# A minibinder for protoporphyrinogen IX dehydrogenase

Target, protoporphyrinogen IX dehydrogenase [quinone]: MKVLLLYTTHEKQTFKIMQRIENQLAGKCDCDVIELLPSTNIDLTKYQAVLLGCSIRYGFYSKVMKKFIDNNYQQLNKMRSGFFGVNVVARKPHKNTPETNSYTRKFLAKIAWQPTIKAVFAGALYYPKYNWFDRNMVRFIMWLGKGDTDVTKPIIEYTDWAKVDQFAELFYTQTYS

Starting binder, 72 residues: MEERLERILESMTEEEREEFMAEFKREFRAAGGSPEGDYEVVKRHLERLMGNSDSSVEAVAAFIIVLFEEIF

A model of the two together, with the target as the first chain:
Amino acid sequence: MKVLLLYTTHEKQTFKIMQRIENQLAGKCDCDVIELLPSTNIDLTKYQAVLLGCSIRYGFYSKVMKKFIDNNYQQLNKMRSGFFGVNVVARKPHKNTPETNSYTRKFLAKIAWQPTIKAVFAGALYYPKYNWFDRNMVRFIMWLGKGDTDVTKPIIEYTDWAKVDQFAELFYTQTYS
Amino acid sequence: MEERLERILESMTEEEREEFMAEFKREFRAAGGSPEGDYEVVKRHLERLMGNSDSSVEAVAAFIIVLFEEIF
Repeated sequence: MKVLLLYTTHEKQTFKIMQRIENQLAGKCDCDVIELLPSTNIDLTKYQAVLLGCSIRYGFYSKVMKKFIDNNYQQLNKMRSGFFGVNVVARKPHKNTPETNSYTRKFLAKIAWQPTIKAVFAGALYYPKYNWFDRNMVRFIMWLGKGDTDVTKPIIEYTDWAKVDQFAELFYTQTYS
Repeated sequence: MEERLERILESMTEEEREEFMAEFKREFRAAGGSPEGDYEVVKRHLERLMGNSDSSVEAVAAFIIVLFEEIF
């Protein structure tokens, strides 16, 4: 079975999550891990299943990914499929499901694609690689003592990897049944 | 307070949220990155959003968390 793992990322965390899922599927599925860019061409007919992953920035999931979904939802709805979102709100236990995470709930309500399974994961902060604005916003949160961040570290990890592994197992079982 | 502020942002259209964030980014950059200047920018934007002029430190702190969660 050939599976597409298609993602957009601002930093590396969505890609790392997708790599972890690919590793869990290794030896079980033939996976293509592809970053979706505006110039990327995807032939969905080559695949029996698809997993889409993207992160938010400034309140919205990737516009490139949304455009891809809007252009392809009829084929996506015919495939076994999954979606995961990535945002820091998902670090909160009461906001870490697609139904309780408002960014993910609103995104899924706006699209015609109905993924077979869905999740939301907390991401990570890649502090040294942020632009001036993002870096100073994180520094300001730390100055007030209100964030659960440590800006002395190059990467601040919120991701629950056990949850990612459980989702990968669920995606695998859904594509076989 | 966080929940109230979250609901206010959730009630905005996509265009309203984009404009709000663009204006905030512009003023935040102009403040030059000092903690005091950044605080005053955040407080001013909170007060515009809430329609008041006397926001507490606690309300400003809640708004900063909401902005952090909006960005990342």

The site on the target combines a hydrophobic helix bearing Phe133, Met137 and Phe140, a stretch of accessible backbone at Tyr58 and Gly59, and a basic patch formed by Arg91, Lys92, Lys95 and Lys106. Binder helix 1 faces the basic patch, helices 2 and 3 lie against aromatic side chains, and helix 4 carries the terminal Phe72 toward target Val88 and Leu125.

All structures and outcomes here are computed, with no binding measurements behind them. Each step mutates the template, meaning the best binder so far, and is compared with it.

## The end of helix 4 and the aromatic surface

Mutating Glu69 to Met is expected to reduce affinity sharply. The glutamate, on helix 4, forms salt bridges with target Arg91 and Lys92, whereas the variant cannot be placed reliably on the target. Methionine has similar reach but no charge, so the lost pairing is the likely cause.

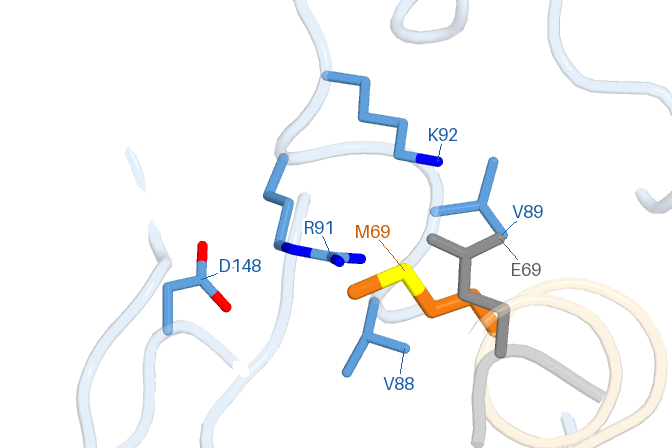
Glu69 to Met, overlaid on the template's pose near target Val89, Arg91 and Lys92, with the old side chain gray, the new one orange and target residues blue. Throughout, dashed lines are the polar contacts of just the one model drawn; the text counts only contacts that most of the models share.

Next door, Glu70 to Leu is predicted to be harmless, though it is not adopted. Leucine gives up a hydrogen bond to target Tyr103 but still rests against that ring, and the backbone hydrogen bonds to target Tyr58 and Gly59 survive. This position appears to work largely through its main chain.

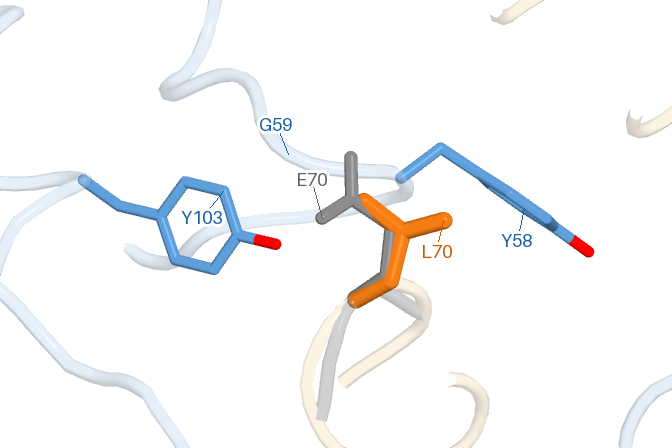
Glu70 to Leu beside target Tyr58, Gly59 and Tyr103.

A step combining Phe28 to Met, Pro35 to Asn and Glu70 to Val ranks higher and becomes the template. On helix 2, Met28 retains target Phe133 but releases Asn136 and Met137. On helix 3, Asn35 stays against target Trp143 and adds a hydrogen bond to Arg139, which a proline side chain cannot offer. Val70 preserves the backbone pairing. The new polar contact may help, but the three contributions cannot be separated.

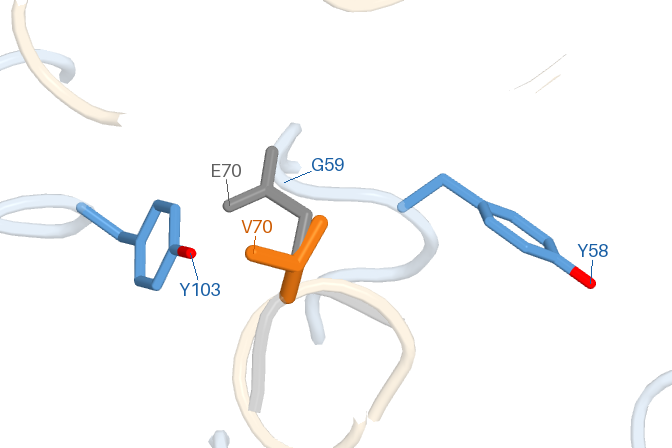
Glu70 to Val with target Tyr58, Gly59 and Tyr103.

Together, Glu69 to Trp and Phe72 to Leu are computed to be highly unfavorable, and no dependable binding mode emerges. Tryptophan cannot replace the salt bridges, and leucine is smaller than the ring that sat among target Val88, Leu125, Tyr130 and Val138. Either loss could be responsible.

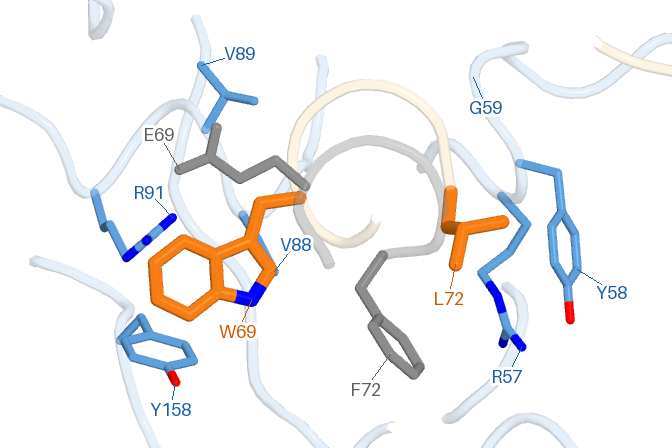
Glu69 to Trp and Phe72 to Leu, overlaid on the template's pose near target Arg57, Val88, Val89 and Arg91.

Ile71 to Met with Phe72 to Tyr leaves the ranking essentially level, and the template stands. Met71 loses a backbone hydrogen bond to target Tyr58 and contact with Met137. Tyr72 makes a hydrogen bond to target Asp134, perhaps offsetting its reduced hydrophobic packing.

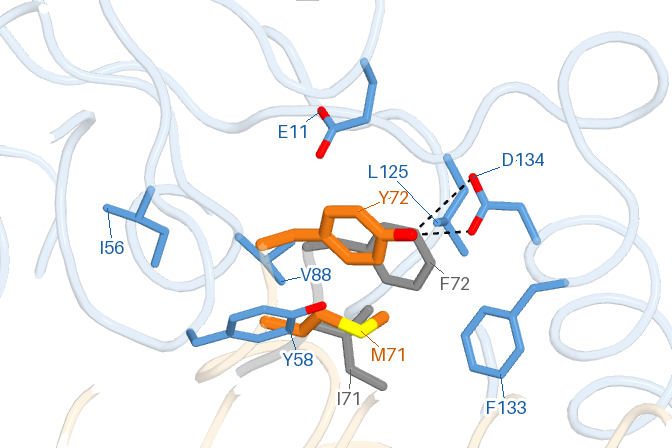
Ile71 to Met and Phe72 to Tyr among target Tyr58, Val88, Leu125, Phe133 and Asp134.

## The contact faces of helices 2 and 4

The variant carrying Arg17 to Leu and Ile64 to Ala is expected to be a stronger binder, and both mutations are kept. Arg17, on helix 2, held a positive charge near target Lys106; leucine removes it while lying against target Gly59 and Phe60. Ala64, on helix 4, only grazes target Phe140, Ile141 and Leu144, which isoleucine covered. Relief of repulsion is a plausible explanation, although neither mutation is tested alone.

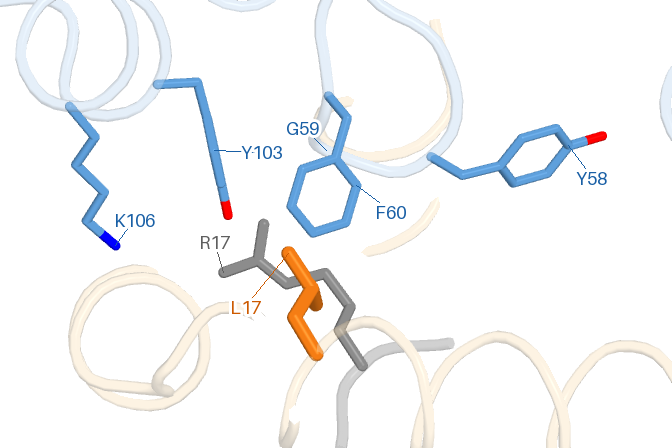
Arg17 to Leu near target Gly59, Phe60 and Lys106.

Pairing Glu18 to Arg with Glu69 to Asp ranks lower. Arg18, on helix 2, still touches target Phe60 but brings like charge toward Lys63. The shorter Asp69 keeps both salt bridges yet loses packing against target Arg91. This step does not reveal which change matters.

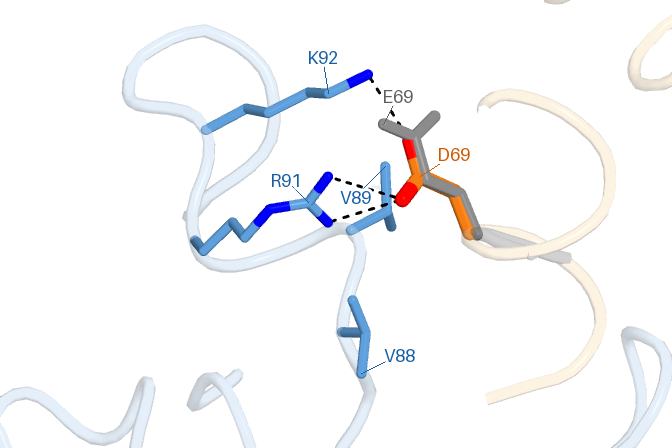
Glu69 to Asp facing target Val89, Arg91 and Lys92.

Ala64 to Leu with Phe72 to Lys is predicted to be very harmful, leaving the binder's placement uncertain. Leucine resembles the isoleucine that position 64 once accommodated, so suspicion falls mainly on the lysine, which would put a charge into the ring's largely nonpolar pocket.

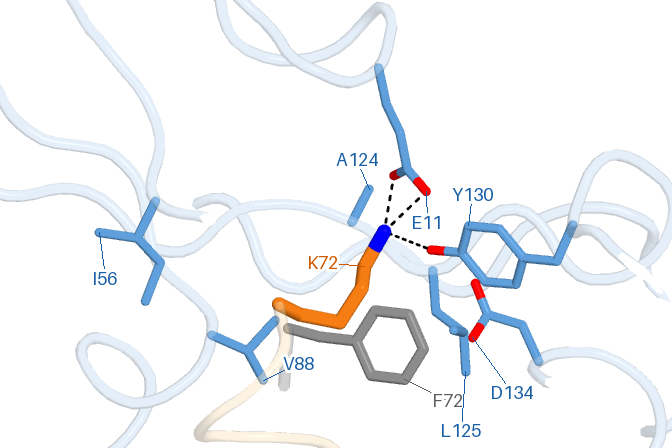
Phe72 to Lys with target Val88, Leu125, Tyr130 and Asp134.

## Helix 1 and the rim of the site

On its own, Glu10 to Val is expected to enhance affinity, and it enters the template. This helix 1 position surrenders a salt bridge to target Lys95, keeps its contacts with target Ser102 and Tyr103, and now packs against Lys106. Nearby, binder Glu6 gains a hydrogen bond to target Ser102. A compact nonpolar group probably suits the tyrosine ring and the lysine's hydrocarbon stem better than a carboxylate does.

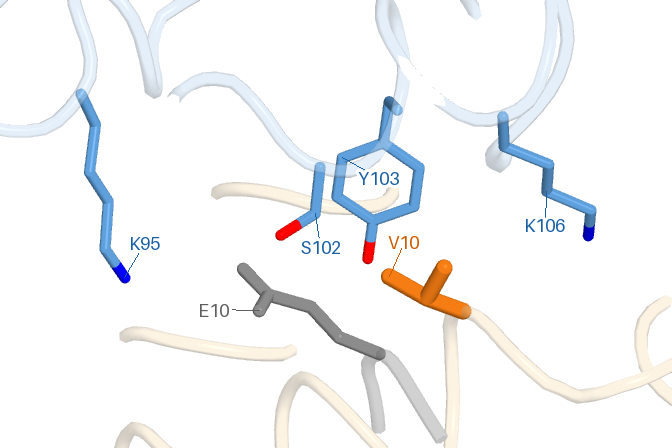
Glu10 to Val beside target Lys95, Ser102, Tyr103 and Lys106.

Changing Ala61 to Lys on helix 4 is computed to be neutral and is not retained. Lysine reaches target Leu144, which alanine scarcely meets, but the added contact seems to be worth little.

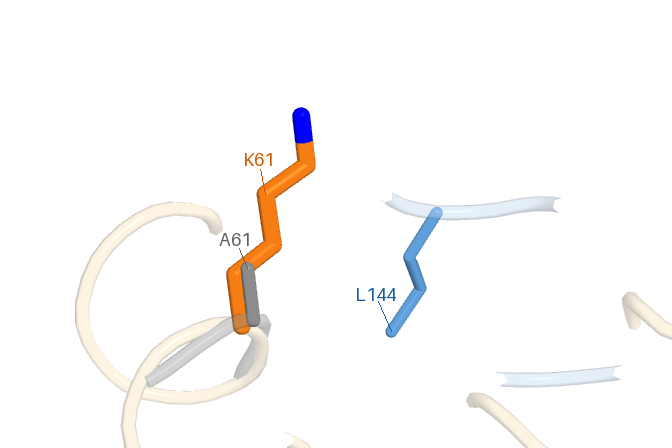
Ala61 to Lys next to target Leu144.

With Glu6 to Arg, Asn35 to Leu and Ser53 to Lys, the design is expected to be a much weaker binder. Arg6 replaces a salt bridge to target Lys95 with positive charge close to both Lys92 and Lys95. Leu35 gains contact with target Phe140 but forfeits the hydrogen bond to Arg139. Loop position 53 has no lasting contact in either form. Repulsion is a reasonable suspect, though it is not isolated.

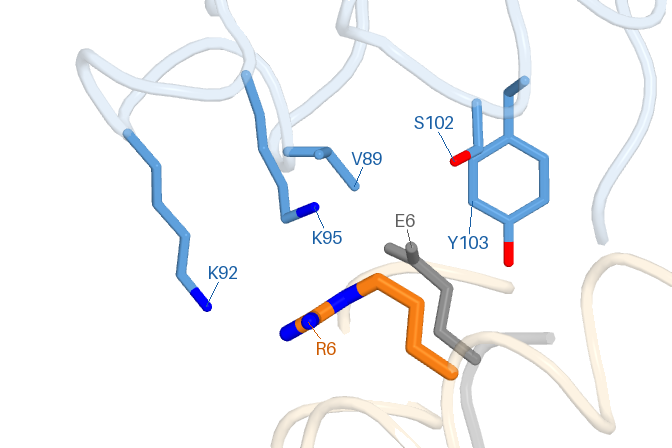
Glu6 to Arg near target Lys92, Lys95 and Ser102.

## The terminal pocket

Phe72 to Val is predicted to be harmful. Valine still touches target Val88 and Leu125 but no longer reaches Arg57, Tyr130, Asp134 or Val138. The backbone hydrogen bond to target Val88 disappears, as does the one between binder Ile71 and target Tyr58. A large ring apparently both fills the pocket and holds the tail in register.

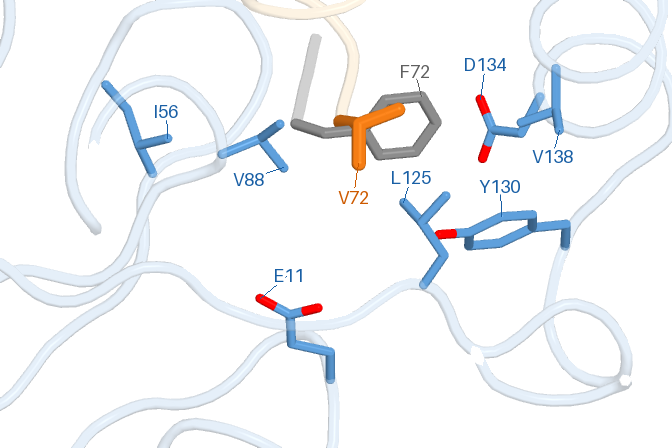
Phe72 to Val among target Val88, Leu125, Tyr130, Asp134 and Val138.

## Salt bridges and the target's hydrophobic helix

Asp38 to Thr with Glu69 to Asp ranks about level with the template, which is unchanged. On helix 3, Thr38 stays against target Phe140 but loses a hydrogen bond to Asn136 and a salt bridge to Arg139. Asp69 again pairs with target Arg91 and Lys92, suggesting that the shorter acid can serve, at least in this background.

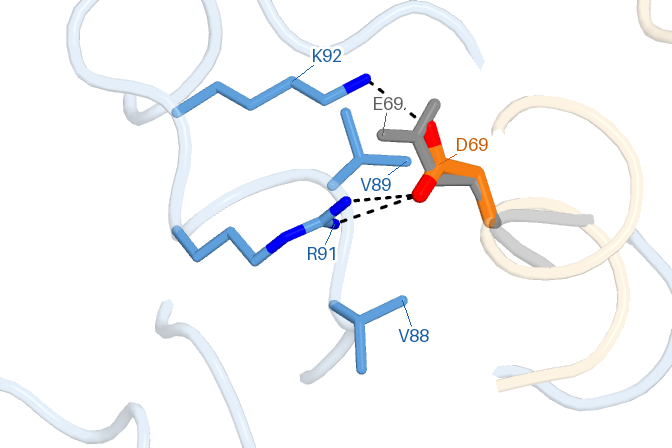
Glu69 to Asp with target Val88, Val89, Arg91 and Lys92.

Little change in affinity is expected from Glu18 to Arg with Phe24 to Leu, and neither is carried forward. Position 18 loses its salt bridge to target Lys63. Leu24, on helix 2, keeps target Phe133 but leaves Met137, which binder Met28 now touches, possibly in compensation.

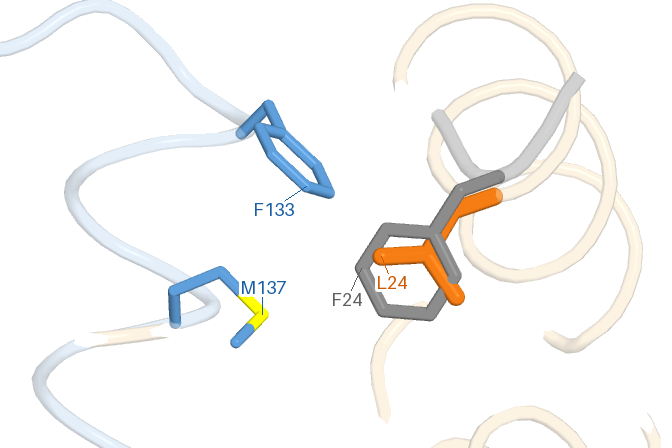
Phe24 to Leu beside target Phe133 and Met137.

Taken alone, Glu18 to Arg is predicted to be harmless, and the template stays. Arginine makes no persistent contact, so the bridge to target Lys63 looks dispensable. The earlier setback with Arg18 and Asp69 may therefore reflect their combination or the older template; the contacts do not settle it.

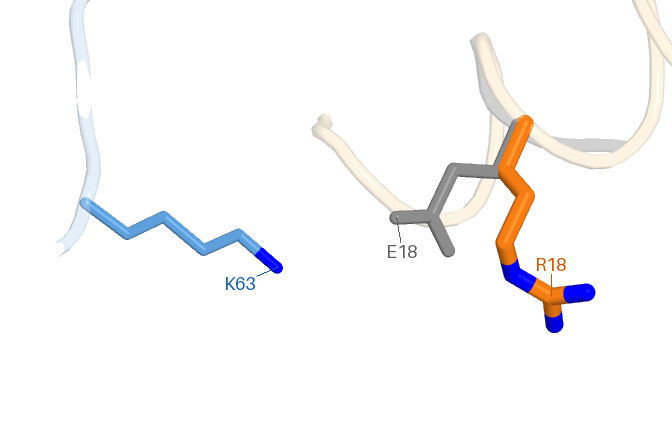
Glu18 to Arg and target Lys63.

Asp38 to Thr by itself is computed to be neutral and is not adopted. The polar links to target Asn136 and Arg139 are lost again, while binder Met28 gains contact with target Trp132 and Met137. Either those links contribute little or the new packing balances them.

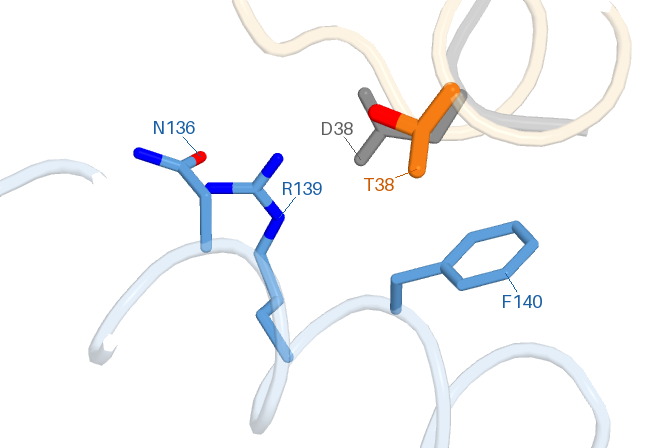
Asp38 to Thr near target Asn136, Arg139 and Phe140.

## The whole interface

The best design ranks far higher than the starting one, and its interface is predicted with confidence. It carries Glu10 to Val, Arg17 to Leu, Phe28 to Met, Pro35 to Asn, Ile64 to Ala and Glu70 to Val.

Its sequence: MEERLERILVSMTEEELEEFMAEFKREMRAAGGSNEGDYEVVKRHLERLMGNSDSSVEAVAAFAIVLFEVIF

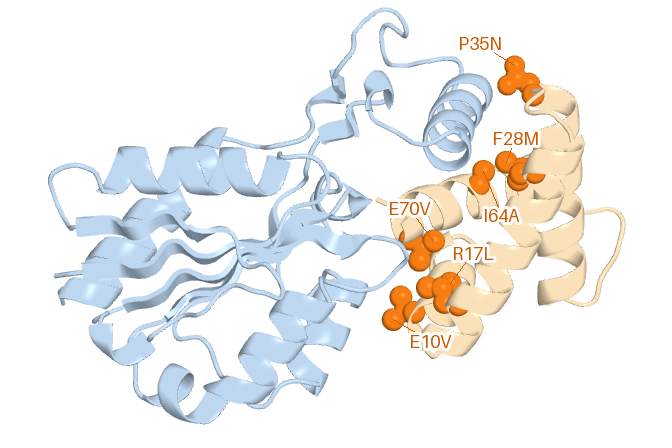
The final complex, with the target pale blue, the binder pale orange and side chains that differ from the start shown as orange spheres.

The predictions favor a binder anchored by its C-terminal residues. That means an acid at position 69 for target Arg91 and Lys92, backbone pairing from positions 70 and 71 to the target's Tyr58 segment, and an aromatic ring at 72. Around this anchor they favor a compact nonpolar residue at 10 and, on evidence from combined mutations only, an acid at 6, an uncharged hydrophobic residue at 17 and a hydrogen-bonding side chain at 35. Positions 18, 24, 38 and 61 tolerate the alternatives tried on the final template.

The changes to avoid are removing the charge at 69, placing a small or charged residue at 72 and, probably, pointing positive side chains at the target's basic patch.